The target is a GAF domain-containing protein from Alphaproteobacteria.

Target sequence: MTAAKRDLTVQDVADVVALATESADPRQVYRAAERLAAETIGWRLFTVLRYVEPAQAVERLYSSDEAAYPVGGRKPLSKIATPHGAMEHGEAFLAATKDEVRRAFFDHELIFSLGITAILNVPIRHAARRLGTINLCGEEGMYGPAEIVRGRVLAGLLAPTLLMARD

Starting minibinder sequence: NKRIEKMLENLIDPLYDILISIQEILDEARRTGGLTEEEIKKLEEVKEEYESIKGKVLIILYKFRKRMAAQ

Structure prediction before any mutation:
Amino acid sequence: MTAAKRDLTVQDVADVVALATESADPRQVYRAAERLAAETIGWRLFTVLRYVEPAQAVERLYSSDEAAYPVGGRKPLSKIATPHGAMEHGEAFLAATKDEVRRAFFDHELIFSLGITAILNVPIRHAARRLGTINLCGEEGMYGPAEIVRGRVLAGLLAPTLLMARD
Amino acid sequence: NKRIEKMLENLIDPLYDILISIQEILDEARRTGGLTEEEIKKLEEVKEEYESIKGKVLIILYKFRKRMAAQ
Repeated sequence: MTAAKRDLTVQDVADVVALATESADPRQVYRAAERLAAETIGWRLFTVLRYVEPAQAVERLYSSDEAAYPVGGRKPLSKIATPHGAMEHGEAFLAATKDEVRRAFFDHELIFSLGITAILNVPIRHAARRLGTINLCGEEGMYGPAEIVRGRVLAGLLAPTLLMARD
Repeated sequence: NKRIEKMLENLIDPLYDILISIQEILDEARRTGGLTEEEIKKLEEVKEEYESIKGKVLIILYKFRKRMAAQ
């Protein structure tokens, strides 16, 4: 059992906002979001993907485990087989059980080898623009309505940083 | 070394392409009734085999990267 999650506070939001508005290094913002997500949502793997509209591709901007999921590399959206409501339609996608993860993700064997049995993808958007996703990978029982709401807050905090990412 | 890592990585995209193609065939067959239930079941088994193969390659790559990072 992981430690009990704490509530997200206004001070938490303010601290990330400060980094997002002042930092020249987007990695500082991603790391702050990673830490805040660990304390308020929970994860075994945390990644941030960017949607690159001109290339019709996704690129990993941040990973808590680069050996499993390295930063970089662009993969055409047509080669992403997982249900991408988060990327395509702007709705969070939750695979809440191991069986749901197996059905949704072609790389489920690597995912399971990392101890992951539930995955929450939360879209990062600005108006109609798809910017990317925050991806929270953990165990069955970690993710429900409260975690989706907290994830949406974090996604909103990352949107300015993703808007400044160059193609 | 980085050359072996790249060679392992190069196996991933073709396996993804195969899996995407199989899923598209399954989706089309279910929409149109173009395959029998037995043909669908067999194709699902083929999909599972490719998922297993891809998984093994990904785990090899993960362990390779972990070992290189520890040096």

All structures and outcomes here are model predictions, and none comes from an experiment.

## Mutant 1: position 59

Ile59, on the binder's second helix, rests against the target's Leu110. What's p.Ile59Val likely to do to binding?

Prediction: Likely diminish it.

The model finds no reliable docking for this mutant. Valine is one carbon shorter, and the nonpolar contact with Leu110 may depend on isoleucine's exact shape. The starting sequence remains the best design so far.

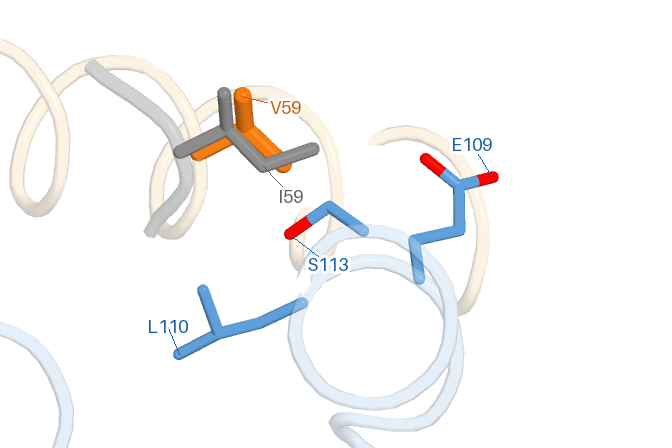
p.Ile59Val beside the target's Glu109, Leu110 and Ser113, with the old side chain gray, the new one orange and target residues blue. Only one of the repeated predictions is pictured each time, with dashes for its possible hydrogen bonds; the text goes by what most predictions agree on, which may be fewer bonds.

## Mutant 2: position 25

Ile25, on the binder's first helix, has no consistent contact with the target. Any binding penalty from p.Ile25Leu?

Prediction: None, and no bonus either.

Leucine makes no lasting contact either. Exchanging similar nonpolar residues away from the interface probably changes little that the target encounters. Ile25 stays.

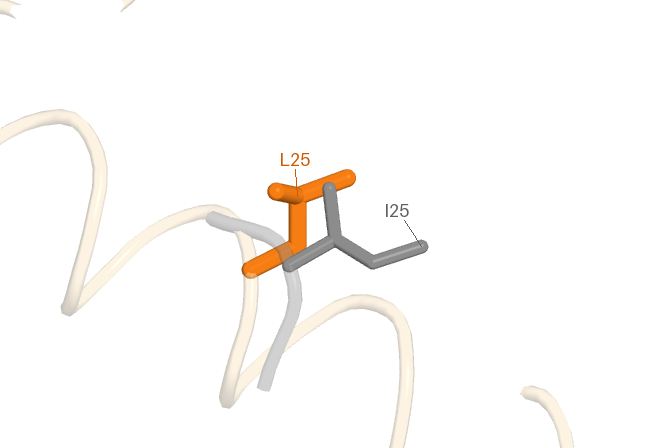
p.Ile25Leu, with no target residue near enough to draw.

## Mutant 3: position 65

Arg65, on the binder's second helix, hydrogen-bonds to the backbone of the target's Ala67 and lies against Ala67 and Pro70, both in a loop. Say what p.Arg65Phe does to the interaction with the target.

Prediction: It loosens the interaction.

The complex can no longer be modelled with confidence. A phenyl ring has no hydrogen-bond donor, so it probably gives up arginine's hold on the loop backbone. The replacement is dropped.

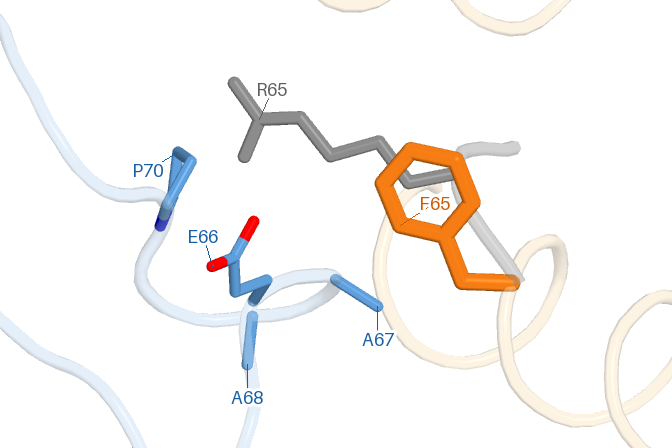
p.Arg65Phe near the target's Glu66, Ala67, Ala68 and Pro70.

## Mutant 4: position 65 again

The binder's Arg65 still meets the target's Ala67 and Pro70. Sort p.Arg65Asn into one of three bins: stronger binder, weaker binder, or no change.

Prediction: Weaker binder.

Again, no dependable binding mode emerges. Asparagine can donate a hydrogen bond, but it is short and uncharged. Together, the two replacements suggest that this position needs a donor with long reach, and perhaps a positive charge. Arg65 is kept.

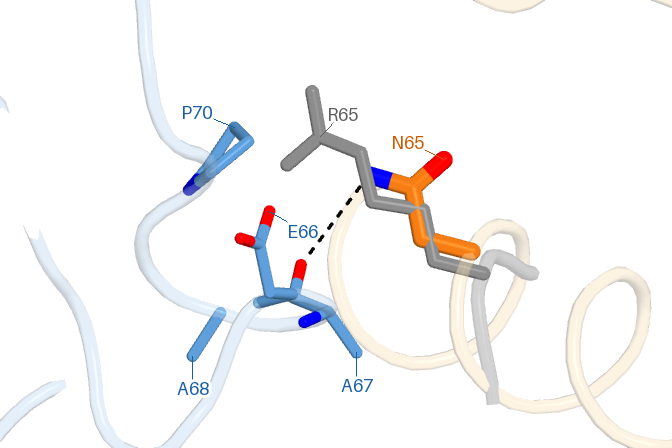
p.Arg65Asn near the target's Glu66, Ala67, Ala68 and Pro70.

## Mutant 5: position 19

Leu19, on the binder's first helix, presses against Phe106, an aromatic residue in a target loop. What's p.Leu19Trp likely to do to binding?

Prediction: Likely diminish it.

The binder's placement becomes uncertain. Tryptophan is hydrophobic too, but its broad double ring may not fit the space that leucine fills. Leu19 stays.

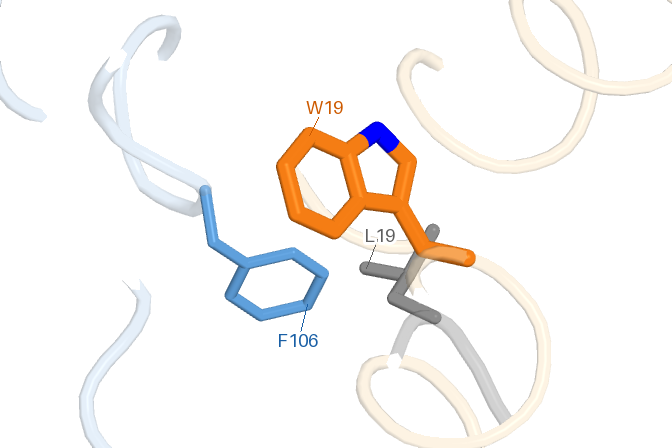
p.Leu19Trp next to the target's Phe106.

## Mutant 6: position 19 again

Leucine and isoleucine are isomers. With the binder's Leu19 lying against the target's Phe106, is there any binding penalty from p.Leu19Ile?

Prediction: Yes, a penalty.

This mutant also lacks a convincing docked structure. Isoleucine has the same volume but branches closer to the backbone, so shape seems to matter here as well as size. The starting design stands.

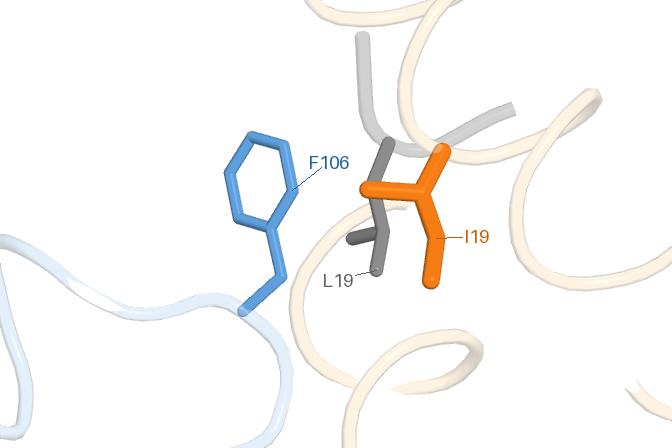
p.Leu19Ile next to the target's Phe106.

## Mutant 7: position 66

Lys66, late in the binder's second helix, leans on the target's Ala67. Say what p.Lys66Arg does to the interaction.

Prediction: Nothing notable; the interaction holds.

Arginine touches the same alanine and gains no new partner. Both side chains are long and positive, which probably makes them interchangeable for this contact. Lys66 is retained.

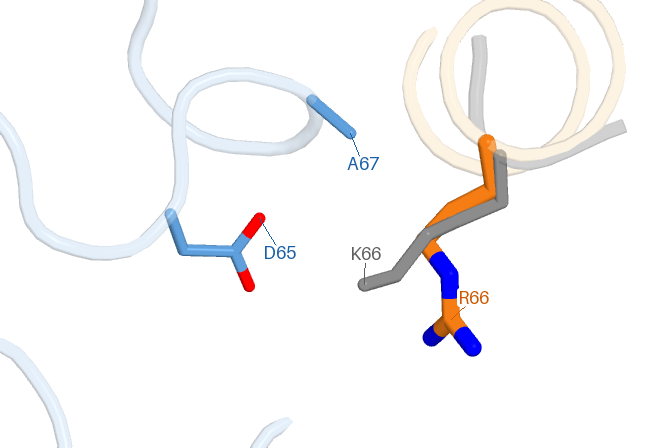
p.Lys66Arg with the target's Asp65 and Ala67.

## Mutant 8: back to position 59

The binder's Ile59 sits against Leu110, on a target helix. Where does p.Ile59Met belong: stronger binder, weaker binder, or no change?

Prediction: Weaker binder.

The model cannot settle on a bound arrangement. Methionine is longer, unbranched and flexible, while valine is shorter. Since both fall short, isoleucine's combination of length and branching may be what fits. Ile59 stays.

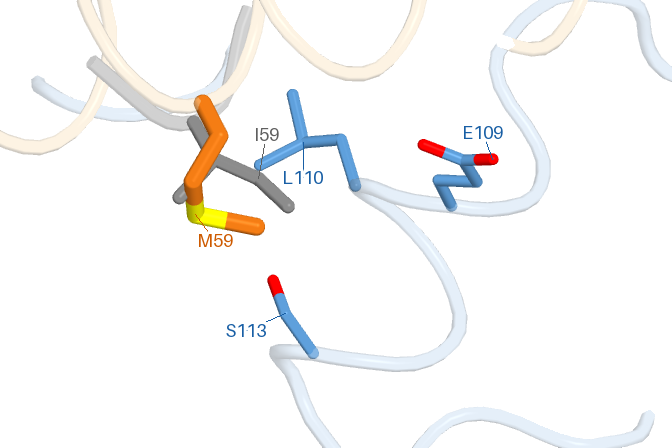
p.Ile59Met beside the target's Glu109, Leu110 and Ser113.

## Mutant 9: position 55

Gly55, in the middle of the binder's second helix, only grazes the target's Glu109. What's p.Gly55Phe likely to do to binding?

Prediction: Likely diminish it.

No trustworthy complex results. Glycine may let the two proteins approach closely here, leaving too little room for a ring. The replacement is discarded.

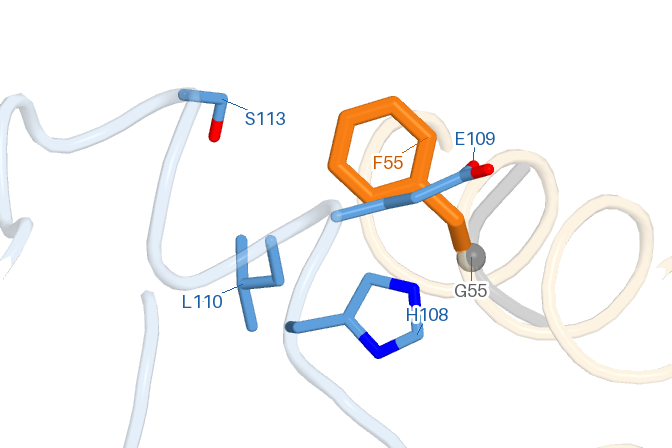
p.Gly55Phe laid onto the earlier design's pose, near the target's His108, Glu109, Leu110 and Ser113.

## Mutant 10: position 52

Ser52, a turn earlier on the same binder helix, also just brushes the target's Glu109. Any binding penalty from p.Ser52His?

Prediction: None; it's a large bonus.

His52 hydrogen-bonds to Glu109 and lies against it. Elsewhere, the binder's Ile20 picks up a contact with the target's Ile80. Histidine probably spans a gap that serine cannot, bringing a ring NH to the acidic side chain. This mutant becomes the best design so far, and His52 is carried forward.

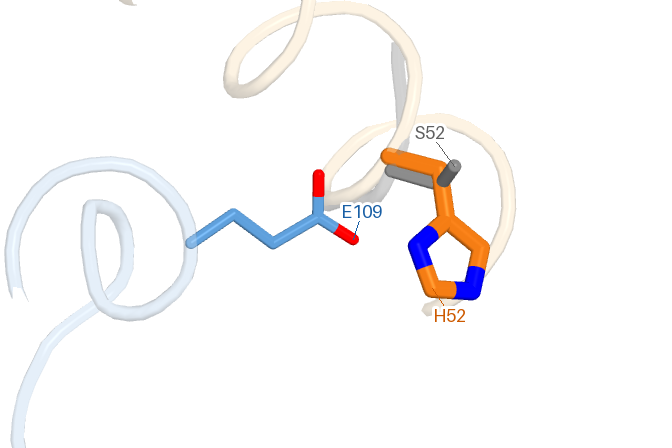
p.Ser52His with the target's Glu109.

## Mutant 11: position 16

Tyr16, on the binder's first helix, rests on the target's Phe106. Say what p.Tyr16Glu does to the interaction with the target.

Prediction: Nothing notable; the interaction holds.

Glu16 trades that aromatic contact for a salt bridge with the target's Lys75, and the binder's Ile20 loses touch with the target's Ile80. The gain and the losses may roughly cancel. Tyr16 stays.

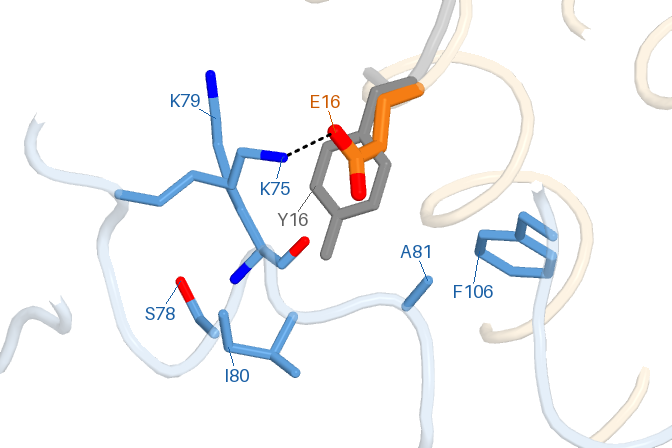
p.Tyr16Glu among the target's Lys75, Ser78, Lys79, Ile80, Ala81 and Phe106.

## Mutant 12: position 20

In the best design so far, Ile20 on the first helix touches Ile80 in a target loop. Sort p.Ile20Phe: stronger binder, weaker binder, or no change?

Prediction: Stronger binder.

Phe20 lies against the target's Lys79 and Ala81. Alanine's methyl group and the carbon stem of lysine offer nonpolar surface, which phenylalanine may cover better than isoleucine does. Phe20 joins His52 in the best design so far.

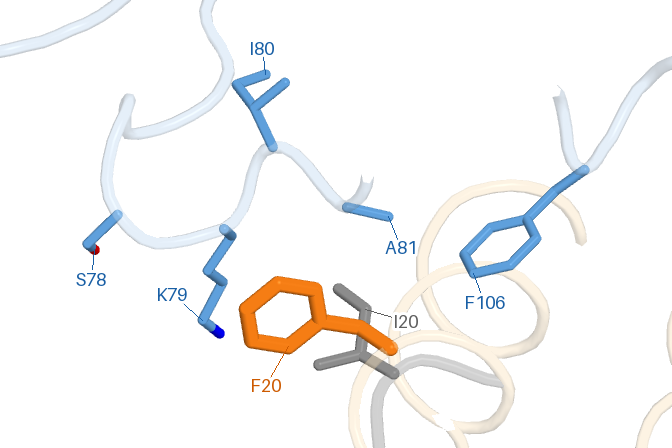
p.Ile20Phe near the target's Ser78, Lys79, Ile80, Ala81 and Phe106.

## Mutant 13: position 20 again

The binder's Phe20 now contacts the target's Lys79 and Ala81. What's p.Phe20His likely to do to binding?

Prediction: Likely diminish it, and sharply.

His20 keeps both contacts and adds a hydrogen bond to the backbone of the target's Ser78, so the contacts alone don't explain the drop. Possibly, pulling a polar ring out of water onto this patch costs more than the bond returns. Phe20 is kept.

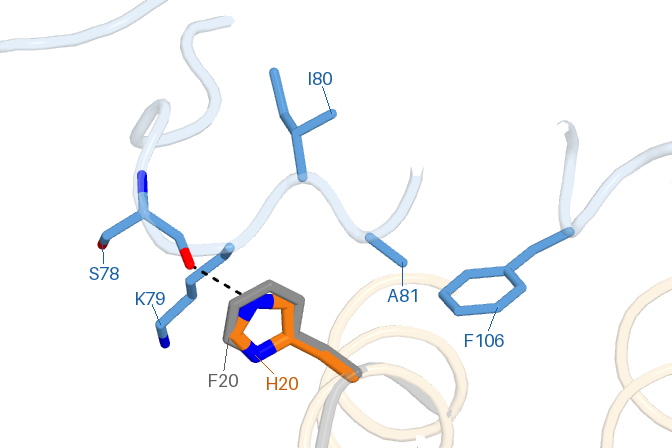
p.Phe20His near the target's Ser78, Lys79, Ile80, Ala81 and Phe106.

## Mutant 14: back to position 52

The binder's His52 lies against the target's Glu109 and hydrogen-bonds to it. Any binding penalty from p.His52Asn?

Prediction: Yes, a heavy penalty.

The model loses confidence in where the binder sits. Asparagine, like serine, can donate a hydrogen bond, so that ability alone seems insufficient. Histidine's reach and flat ring probably matter too. His52 stays.

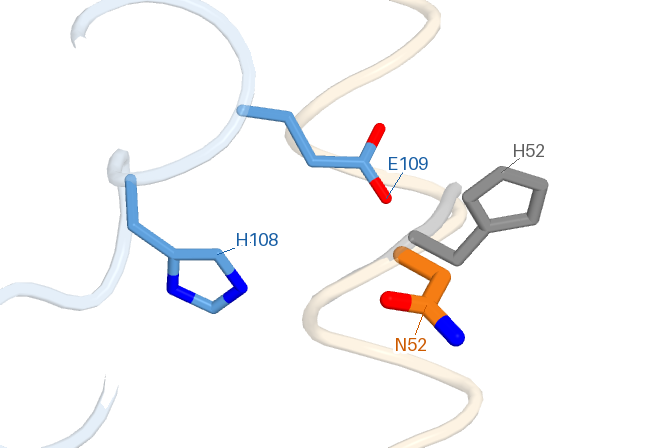
p.His52Asn with the target's His108 and Glu109.

## Mutant 15: position 54

Lys54, on the binder's second helix, makes only glancing contact with the target's Asp107. Say what p.Lys54Leu does to the interaction.

Prediction: It tightens the interaction considerably.

Leu54 settles against the target's Phe106, and the binder's Phe20 now reaches that ring too. Meanwhile, the binder's Tyr16 gives up contacts it has in the preceding best design: hydrogen bonds to the backbone of the target's Lys79 and Ala81, and packing against Lys79. A fuller hydrophobic enclosure of Phe106 seems to outweigh those losses. Leu54 joins His52 and Phe20 in the best design so far.

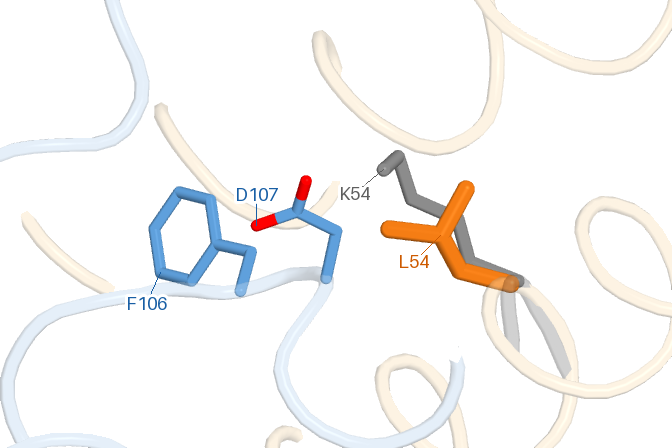
p.Lys54Leu with the target's Phe106 and Asp107.

## Mutant 16: back to position 20

The binder's Phe20 now touches the target's Lys79, Ile80, Ala81 and Phe106. Which bin fits p.Phe20Leu: stronger binder, weaker binder, or no change?

Prediction: No appreciable change.

Leu20 holds on to Lys79 and Phe106 but loses Ile80 and Ala81. With Leu54 present, a suitably shaped nonpolar side chain appears to be enough, aromatic or not. Phe20 is retained.

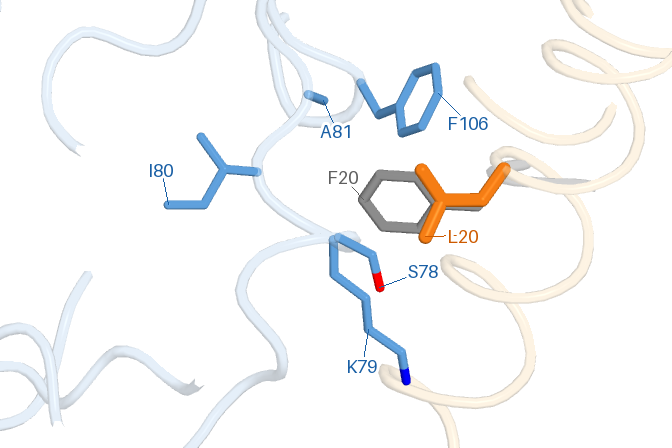
p.Phe20Leu near the target's Ser78, Lys79, Ile80, Ala81 and Phe106.

## What this target wants

The best design overall is mutant 15, carrying p.Ile20Phe + p.Ser52His + p.Lys54Leu. It is predicted to bind far better than the starting design, and its interface is modelled with confidence.

Final sequence: NKRIEKMLENLIDPLYDILFSIQEILDEARRTGGLTEEEIKKLEEVKEEYEHILGKVLIILYKFRKRMAAQ

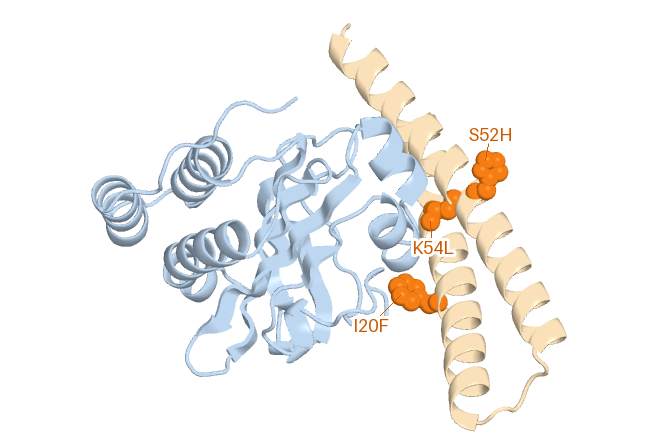
The final complex, with the target pale blue, the binder pale orange and side chains that differ from the start as orange spheres.

The predictions favor a largely nonpolar surround for the target's Phe106. The binder's Tyr16, Leu19, Phe20 and Leu54 supply it, with Lys47 and Glu51 also touching the ring. Leucine is preferred at positions 19 and 54, while position 20 takes phenylalanine or leucine. Position 16 also accepts glutamate, which pairs with the target's Lys75.

The target's Leu110 anchors another nonpolar patch, met by the binder's Leu58, Ile59 and Tyr62. Of these, only position 59 is varied, and isoleucine fares best.

The favored polar contacts come from the binder's His52, to the target's Glu109, and the binder's Arg65, to the backbone of the target's Ala67. The binder's Asp13 and Asp17 form salt bridges with the target's Lys75 and Lys79, though their importance is untested.

On the binder, the predictions argue against a bulky ring in place of Gly55, histidine at position 20, shorter polar residues at 52, and phenylalanine or asparagine at 65. They also disfavor reshaping Leu19 or Ile59, where even a close chemical relative weakens predicted binding.